# Antibody Fv mutations against regulatory protein zeste

The target is regulatory protein zeste from Macrosiphum euphorbiae, possibly just one domain of it.

Target sequence: MNPPKKFKGKSVTFEQKQTLVSFKQEHPELHKGKFSPSFTSKHSKDLWTQISNELNSIVGATKDPSKWKKCWIDLKSNTKSKSAEIKKNSGKTGGGMNESEELEDLENQILVII

Starting Fv, with heavy (H:) and light (L:) chains each numbered sequentially: VH: DVQLQESGPSLVKPSQTLSLTCSVTGDSLRVFIWSWIRKFPGNRLEYMGFVFNKRFTSYNPSLKSRISITRDTSKNQYYLDLNSVTTEDTATYYCANNPREYWGQGTLVTVSA VL: DIVLTQSPATLSVTPGNSVSLSCRASQSEDEQAHWYQQKSHESPRLLIKYVWERASGIPSRFSGSGSGTDFTLSINSVETEDFGMYFCQQKGEQPLTFGGGTKLEIK

Structure prediction before any mutation:
Amino acid sequence: MNPPKKFKGKSVTFEQKQTLVSFKQEHPELHKGKFSPSFTSKHSKDLWTQISNELNSIVGATKDPSKWKKCWIDLKSNTKSKSAEIKKNSGKTGGGMNESEELEDLENQILVII
Amino acid sequence: DVQLQESGPSLVKPSQTLSLTCSVTGDSLRVFIWSWIRKFPGNRLEYMGFVFNKRFTSYNPSLKSRISITRDTSKNQYYLDLNSVTTEDTATYYCANNPREYWGQGTLVTVSA
Amino acid sequence: DIVLTQSPATLSVTPGNSVSLSCRASQSEDEQAHWYQQKSHESPRLLIKYVWERASGIPSRFSGSGSGTDFTLSINSVETEDFGMYFCQQKGEQPLTFGGGTKLEIK
């Protein structure tokens, strides 16, 4: 019997999300343009590879580096959309969305990065 | 590439706080999560917890009231504080990354009167 | 907590022979069994991750198998450098836990 090639892991946990956000906080160079094209590109790939291995050792999902990068992109996009909707609702003159909707602590951490 | 080294006292009295330091040298790009694991006499291993930055730590619930894992990025050092120790905390303490690819040599801490 | 029970506690073997080390979990952990080796006076080393996958640099004589609650580390043709402690670990549930270890020693 051949061993399975892939594992079906659990959903991404809060611990994994927080760790990923903290990684982005610690590496602001990943948000800037490149200073040395060959070094910066390889450096970025190495960083994503290393944090992906560490994320996979935390209880939760198991993903390759590209899928963890997509996870970050989705967290960022969802946070931007939620923030924009909250601002739009606070500017309405009539009945609108629930004004008590607020960003969670993790989402506020994300907005500081982006 | 990356080397981890534990340091601190080898003898601690009951009820005191055990404080250890993990010093990291080499390519720190390969280590983002810092964990502590201990090995008791009789070869039982226990995962204690990890830190990424001040905002996020994860601790073994059995230690939650007594453990603190912190970092000082300016010194590239990580710390373990375990309060109110007893003789049952006698163990070899290791720092390691996640996924535990890099381990320190371990430091034996004996808790005795 | 998930309890991992390793057996036997000690396994004596003549170099060249093959052995199997057992790890049984208190709950089903189909994808989350991992194995470490610790030789005398050394730190632990990751051998097998996710039941089957050898870690980088691990010789092919080491293999993992199992499902559900029962997992096995196999060493084909044990070499003298293989003697030491072997631990299984689960990642399926917090807190992460290790088995009690199997000591592999020369017969």
């Amino acid at each position: 019997m051949n061993p399975p090639k892939k594992f079906k892991g659990k959903s991404v946990t809060f611990e994994q999300k927080q760790t990923l956000v903290s990684f982005k906080q610690e590496h602001p160079e990943l948000h800037k343009g490149k200073f040395s094209p060959s070094f910066t590109s390889k450096h970025s790939k190495d960083l994503w590879t290393q944090i992906s291995n560490e994320l996979n050792s935390i209880v939760g999902a198991t993903k390759d580096p590209s899928k963890w990068k997509k996870c970050w992109i989705d967290l960022k996009s969802n946070t931007k959309s939620k923030s924009a909707e909250i601002k739009k609702n606070s500017g309405k003159t009539g009945g609108g969305m629930n004004e008590s909707e607020e960003l969670e602590d993790l989402e506020n951490q994300i907005l500081v990065i982006i | 590439d990356v080397q981890l080294q534990e340091s601190g006292p080898s003898l601690v009295k009951p009820s005191q706080t055990l404080s250890l330091t993990c010093s990291v040298t080499g390519d720190s790009l390969r280590v983002f999560i810092w964990s502590w694991i201990r090995k008791f006499p009789g070869n039982r291993l226990e995962y204690m917890g990890f830190v990424f930055n001040k905002r996020f730590t994860s601790y073994n619930p059995s230690l939650k009231s007594r453990i603190s894992i912190t970092r000082d990025t300016s010194k590239n050092q990580y710390y373990l504080d375990l309060n109110s120790v007893t003789t049952e905390d006698t163990a070899t303490y290791y720092c390691a990354n996640n996924p535990r690819e890099y381990w320190g040599q371990g430091t034996l801490v004996t808790v005795s009167a | 907590d998930i309890v991992l029970t390793q057996s036997p506690a000690t396994l004596s073997v003549t170099p060249g022979n093959s052995v199997s080390l057992s790890c049984r979990a208190s709950q089903s952990e189909d994808e989350q069994a991992h194995w470490y080796q610790q030789k005398s006076h050394e730190s632990p080393r990751l051998l097998i991750k996710y039941v089957w996958e050898r870690a980088s640099g691990i010789p092919s004589r080491f293999s993992g198998s199992g499902s559900g609650t029962d997992f096995t580390l196999s060493i084909n043709s044990v070499e003298t450098e293989d003697f030491g402690m072997y631990f299984c670990q689960q990642k399926g549930e917090q807190p992460l836990t290790f088995g009690g270890g199997t000591k592999l020693e020369i017969k």

All structures and binding outcomes here are computed predictions, with no experimental measurements behind them.

## The heavy chain along the target helices

Round 1. Under H:F50N, predicted affinity falls sharply. In the starting design, H:Phe50 of CDR-H2 rests against target Ile58 (residues without a prefix are always the target's). The variant cannot be placed reliably on the target, but a small polar amide probably covers isoleucine poorly compared with an aromatic ring.

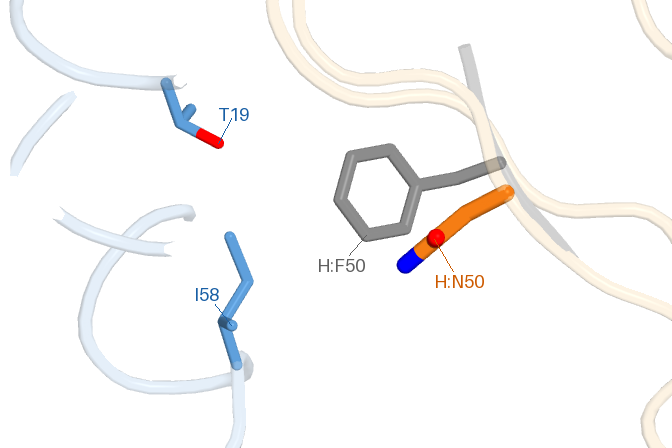
H:F50N overlaid on the earlier pose near Thr19 and Ile58, with the old side chain gray, the new one orange and target residues blue. Only one of the repeated predictions is pictured each time, with dashes for its possible hydrogen bonds; the description keeps to bonds found in a majority of the models.

Round 2. With H:N98R, the binder likely ranks far below the running best, still the starting design. H:Asn98 of CDR-H3 only grazes Glu54 and Ser57. Arginine could in principle pair with the glutamate, yet no dependable complex emerges, perhaps because the long side chain lacks room.

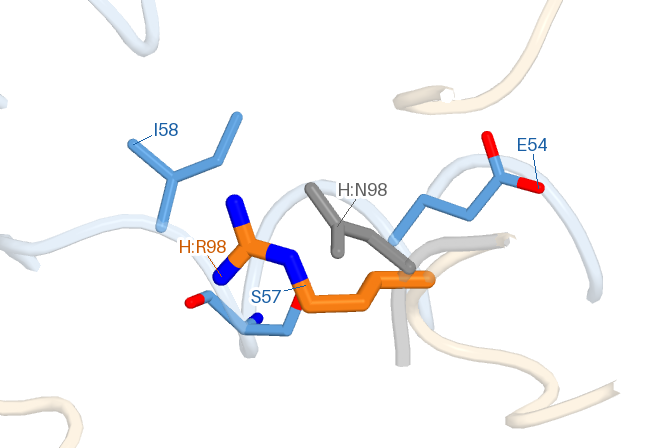
H:N98R overlaid on the earlier pose near Glu54, Ser57 and Ile58.

Round 3. H:I33V/H:S58R is likely very detrimental to binding. H:Ile33 of CDR-H1 lies against Thr19, Glu54 and Ile58, with its backbone hydrogen-bonded to Glu54, while H:Ser58 of CDR-H2 hydrogen-bonds to Glu15. The variant's pose is uncertain. Valine may leave a gap or arginine may crowd a short polar contact, and the two effects cannot be separated.

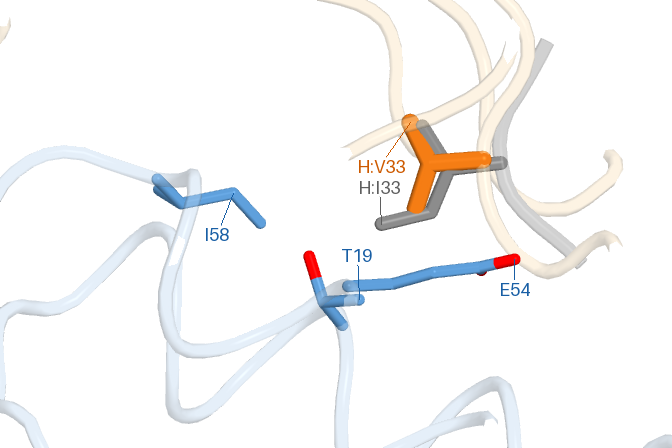
H:I33V overlaid on the earlier pose near Thr19, Glu54 and Ile58.

## Contacts from both chains

Round 4. If L:Q94E is introduced, binding is predicted to weaken greatly. L:Gln94 of CDR-L3 sits against Val59, and the variant has no trustworthy pose. Glutamate has nearly the same shape as glutamine, so the likely problem is negative charge beside a hydrophobic valine and near acidic Glu15.

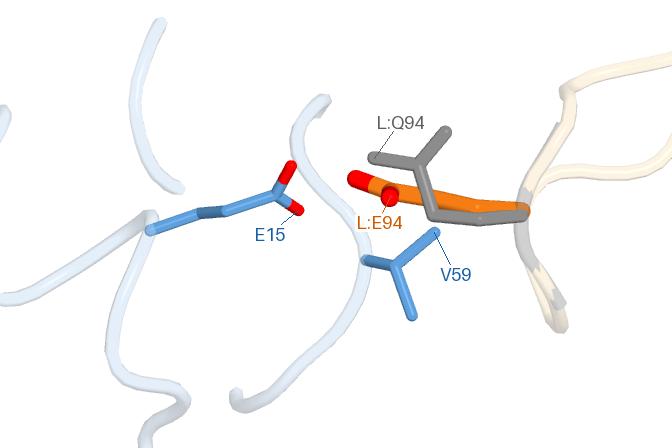
L:Q94E overlaid on the earlier pose near Glu15 and Val59.

Round 5. The binder with H:F56Q/L:Y50W should bind less avidly than the running best. H:Phe56 of CDR-H2 covers Glu15 and Gln18. L:Tyr50 of CDR-L2 leans on Thr62 and hydrogen-bonds to the Asn56 backbone. The new contacts are unresolved, so either lost nonpolar cover or the bulkier indole could be responsible.

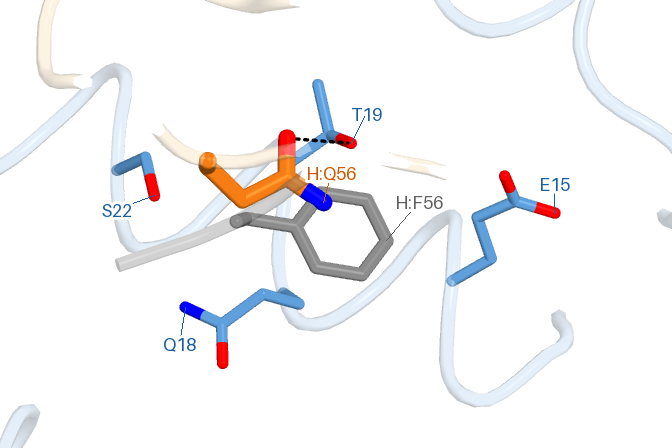
H:F56Q with Glu15, Gln18, Thr19 and Ser22.

Round 6. As modelled, H:F56L/H:N98R is a large loss for binding. Leucine replaces the ring over Glu15 and Gln18, arginine replaces the amide near Glu54 and Ser57, and the complex is again ill-defined. H:N98R alone already gives a large predicted loss, so this says little about leucine.

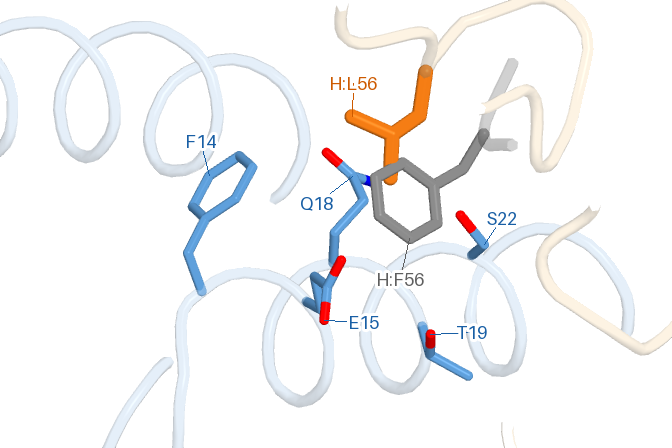
H:F56L with Phe14, Glu15, Gln18, Thr19 and Ser22.

Round 7. Under H:F32Y/H:S58A, computed affinity drops steeply. H:Phe32 of CDR-H1 nestles among Phe23, His27, Gln50, Ile51 and Glu54, and its backbone bonds to Glu54. No reliable pose is found for the variant. The added hydroxyl may fit badly there, while alanine cannot keep the side-chain bond from H:Ser58 to Glu15. Both losing variants at H:58 carry a second mutation, so the serine's importance is unproven.

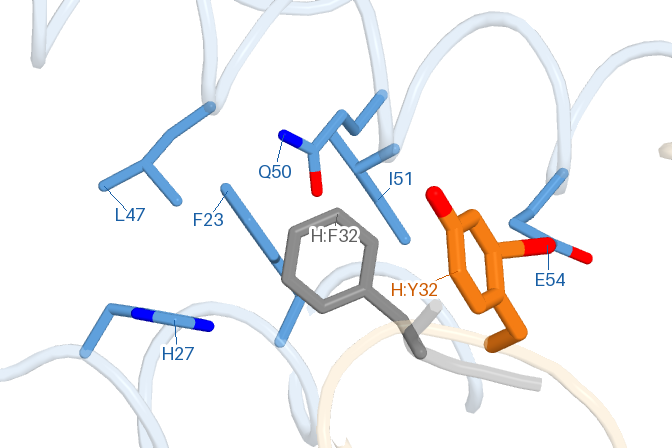
H:F32Y with Phe23, His27, Leu47, Gln50, Ile51 and Glu54.

## The light chain around Asn56 to Thr62

Round 8. With L:Y50F, the binder likely ranks alongside the running best. The hydrogen bond to the Asn56 backbone disappears with the hydroxyl, but the ring lies against both Asn56 and Thr62. Ring contact seems sufficient here. With no gain, tyrosine stays.

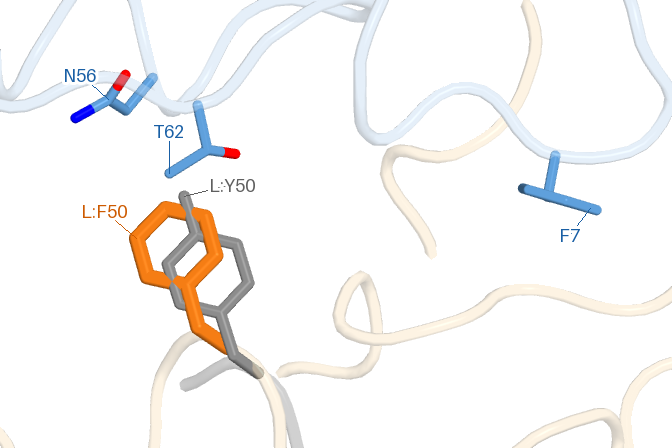
L:Y50F with Phe7, Asn56 and Thr62.

Round 9. L:Q94S is likely very beneficial for binding and becomes the running best. Serine only brushes Val59, where glutamine pressed against it. Elsewhere, H:Asn98 gains a hydrogen bond to Ser57 and L:Lys91 loses contact with Ile58. Together with the glutamate result, this suggests that a small neutral residue lets neighbouring loops settle, though the contacts do not fully explain so large a gain.

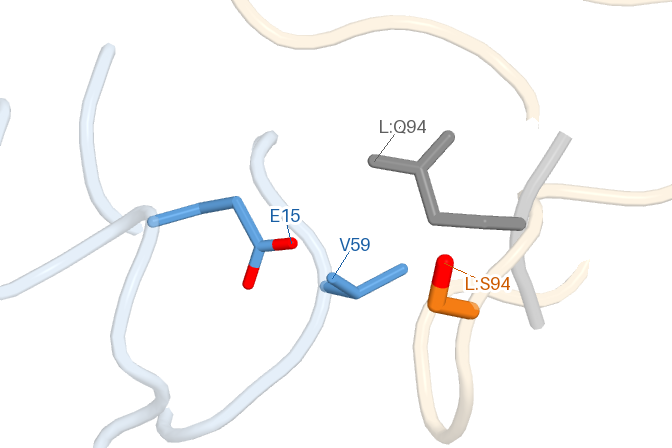
L:Q94S with Glu15 and Val59.

## The heavy-chain loops near Glu26 and Glu54

Round 10. If H:F52Y/H:P99S is introduced, binding is expected to improve, and both mutations are carried forward. H:Phe52 of CDR-H2 contacts Thr19, Ser22 and Phe23. Tyrosine rests on Thr19, Ser22 and Glu26, and hydrogen-bonds to Glu26 and the Phe23 backbone. In CDR-H3, H:Pro99 skims Asn53 and Ser57, and serine skims only Ser57.

Meanwhile, H:Asn98 switches its hydrogen bonding from Ser57 to Glu54, H:Ile33 lets go of Glu54, and the L:Glu29 backbone bonds to Lys10. The tyrosine hydroxyl is a plausible source of the gain, but a more flexible CDR-H3 could also contribute.

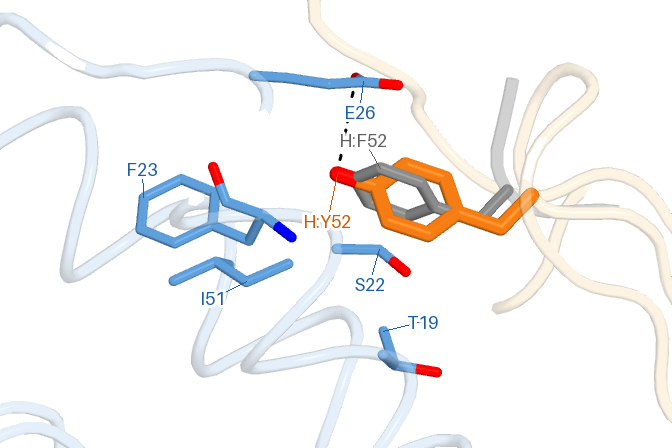
H:F52Y with Thr19, Ser22, Phe23, Glu26 and Ile51.

Round 11. The binder with H:N98Y/H:S99T should bind far less avidly than the running best. H:Asn98 bonds to the side chain and backbone of Glu54, whereas tyrosine lies on Ser57 and Ile58. Threonine presses against Asn53 and Glu54, where serine made only a faint contact with Ser57.

CDR-H1 regains contacts with Glu54, but the H:Arg100 bond to the Ser57 backbone, the L:Glu31 salt bridge to Lys10 and the L:Tyr50 contact with Thr62 are lost. As with arginine, bulk at H:98 may be disruptive, although threonine could share the blame.

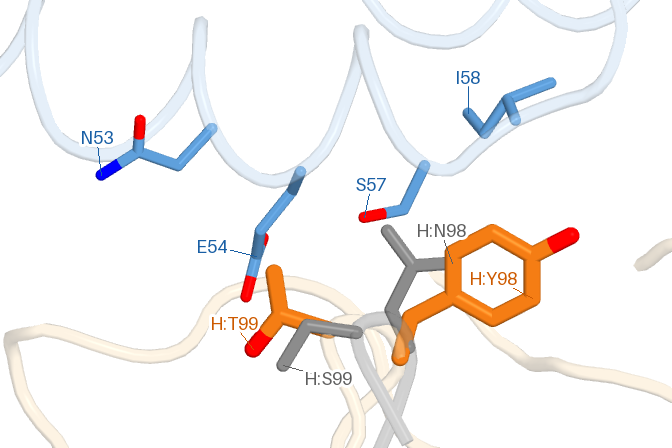
H:N98Y/H:S99T with Asn53, Glu54, Ser57 and Ile58.

Round 12. As modelled, H:F56V is a non-event for binding, so the running best stands. H:Phe56 now contacts just Gln18, while valine reaches Gln18 and Thr19. H:Asn53 gains a bond to Ser22 and CDR-H1 adds contacts with Glu54, but H:Arg55 loses its salt bridge to Glu26. These changes appear to cancel, and a large ring seems unnecessary.

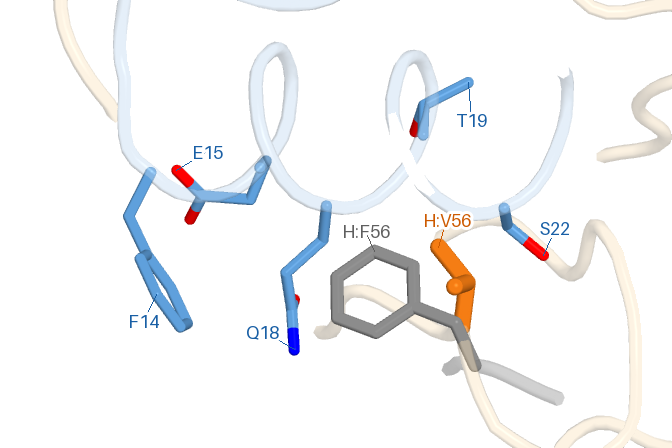
H:F56V with Phe14, Glu15, Gln18, Thr19 and Ser22.

Round 13. Under H:I33P/H:F56V, predicted affinity moves downward. Valine again meets Gln18 and Thr19, while proline trades the Ile58 contact of H:Ile33 for one with Glu54. The pose shifts: H:Tyr52 loses its bond to Glu26, and H:Arg55 leaves Gln25 and Glu26 for Asp105 and Gln109. Since valine alone is neutral, proline is the likely cause, perhaps by constraining the loop and uncovering Ile58.

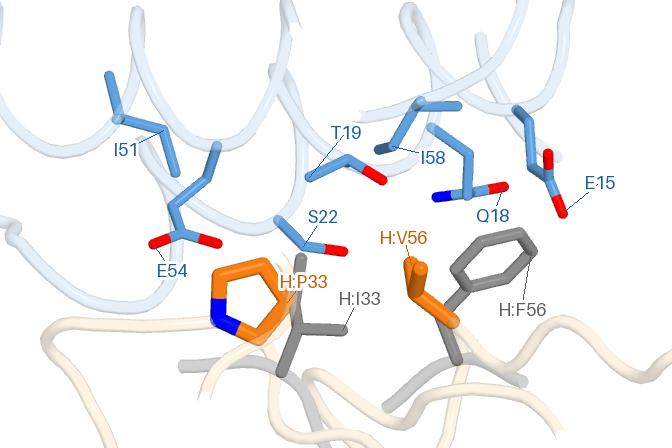
H:I33P/H:F56V with Glu15, Gln18, Thr19, Ser22, Ile51, Glu54 and Ile58.

Round 14. With H:F32R/H:F56V, the binder likely ranks above the running best, and both mutations are kept. H:Phe32 has by now only glancing contact with Glu26, His27, Gln50 and Glu54, whereas arginine forms a salt bridge with Glu54. Valine sits on Gln18 and Thr19 as before.

H:Val31 gains contact with Gln50, and H:Ile33 recovers its contact and backbone bond with Glu54. H:Arg55 loses Glu26, and H:Asn98 loses its bond to the Glu54 backbone. Because valine alone is neutral, the gain probably comes from replacing a loosely engaged ring with a complementary charge.

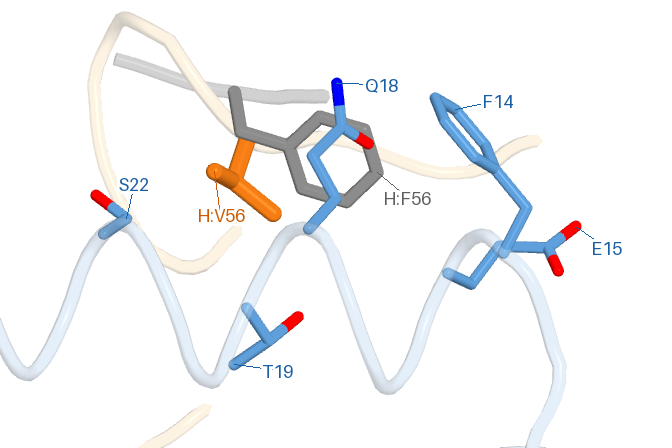
H:F56V with Phe14, Glu15, Gln18, Thr19 and Ser22.

## Basic residues in CDR-H2 and CDR-L3

Round 15. H:R55K/L:K91Y is likely very detrimental to binding. H:Arg55 hydrogen-bonds to Gln25 and touches Gln109. L:Lys91 lies along Asn56, Ser57 and Val59, bonding to Thr62 and to the backbones of Asn56, Gly60 and Ala61.

Neither replacement keeps a stable target contact. The pose shifts, and H:Ile33, H:Tyr52 and H:Asn53 lose their bonds to Glu54, Glu26 and Ser22, respectively. A rigid tyrosine probably cannot mimic an ammonium group donating bonds into this loop, but the effect of H:R55K is not isolated.

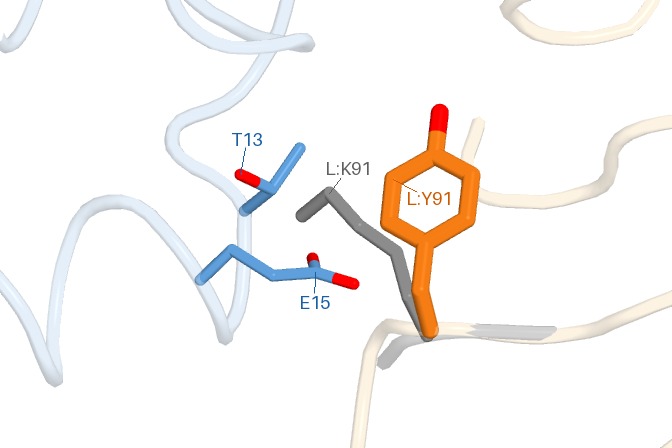
L:K91Y, with the old binder overlaid on the new pose, shown with Thr13 and Glu15.

## What the target wants from a binder

The overall best is the round 14 design, carrying H:F32R/H:F52Y/H:F56V/H:P99S/L:Q94S. It is predicted to bind far better than the starting design, with a confidently modelled interface.

Final sequence: VH: DVQLQESGPSLVKPSQTLSLTCSVTGDSLRVRIWSWIRKFPGNRLEYMGFVYNKRVTSYNPSLKSRISITRDTSKNQYYLDLNSVTTEDTATYYCANNSREYWGQGTLVTVSA VL: DIVLTQSPATLSVTPGNSVSLSCRASQSEDEQAHWYQQKSHESPRLLIKYVWERASGIPSRFSGSGSGTDFTLSINSVETEDFGMYFCQQKGESPLTFGGGTKLEIK

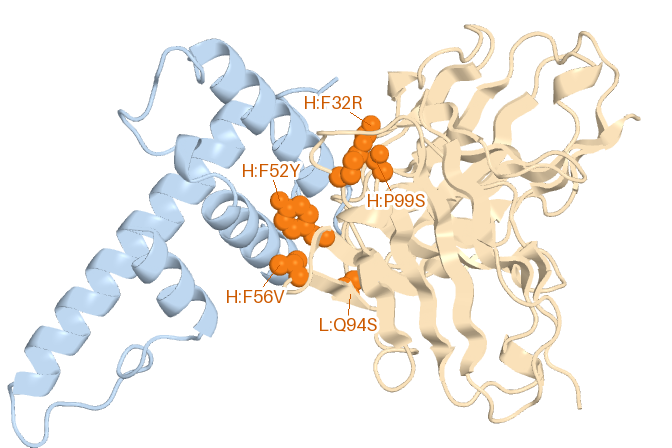
The whole final complex, with the target pale blue, the binder pale orange and side chains that differ from the start as orange spheres.

Along the target helices, the predictions favor hydrophobic cover for Ile58 from H:Phe50 and H:Ile33, and a positive partner for Glu54 at H:32. They favor a hydroxyl-bearing ring at H:52, which joins H:Asn53 in bonding to Glu26, and compact, polar H:Asn98 beside Ser57. Valine suffices at H:56.

On the light chain, the favored design keeps L:Lys91 against the Asn56 to Thr62 stretch and a small neutral residue at L:94. Tyrosine or phenylalanine serves at L:50. L:Glu31 and L:Glu93 pair with Lys10 in the model, though neither is tested by mutation.

The predictions argue against a small polar residue at H:50, bulk at H:98, proline at H:33, negative charge at L:94, and replacing H:Arg55 and L:Lys91 together.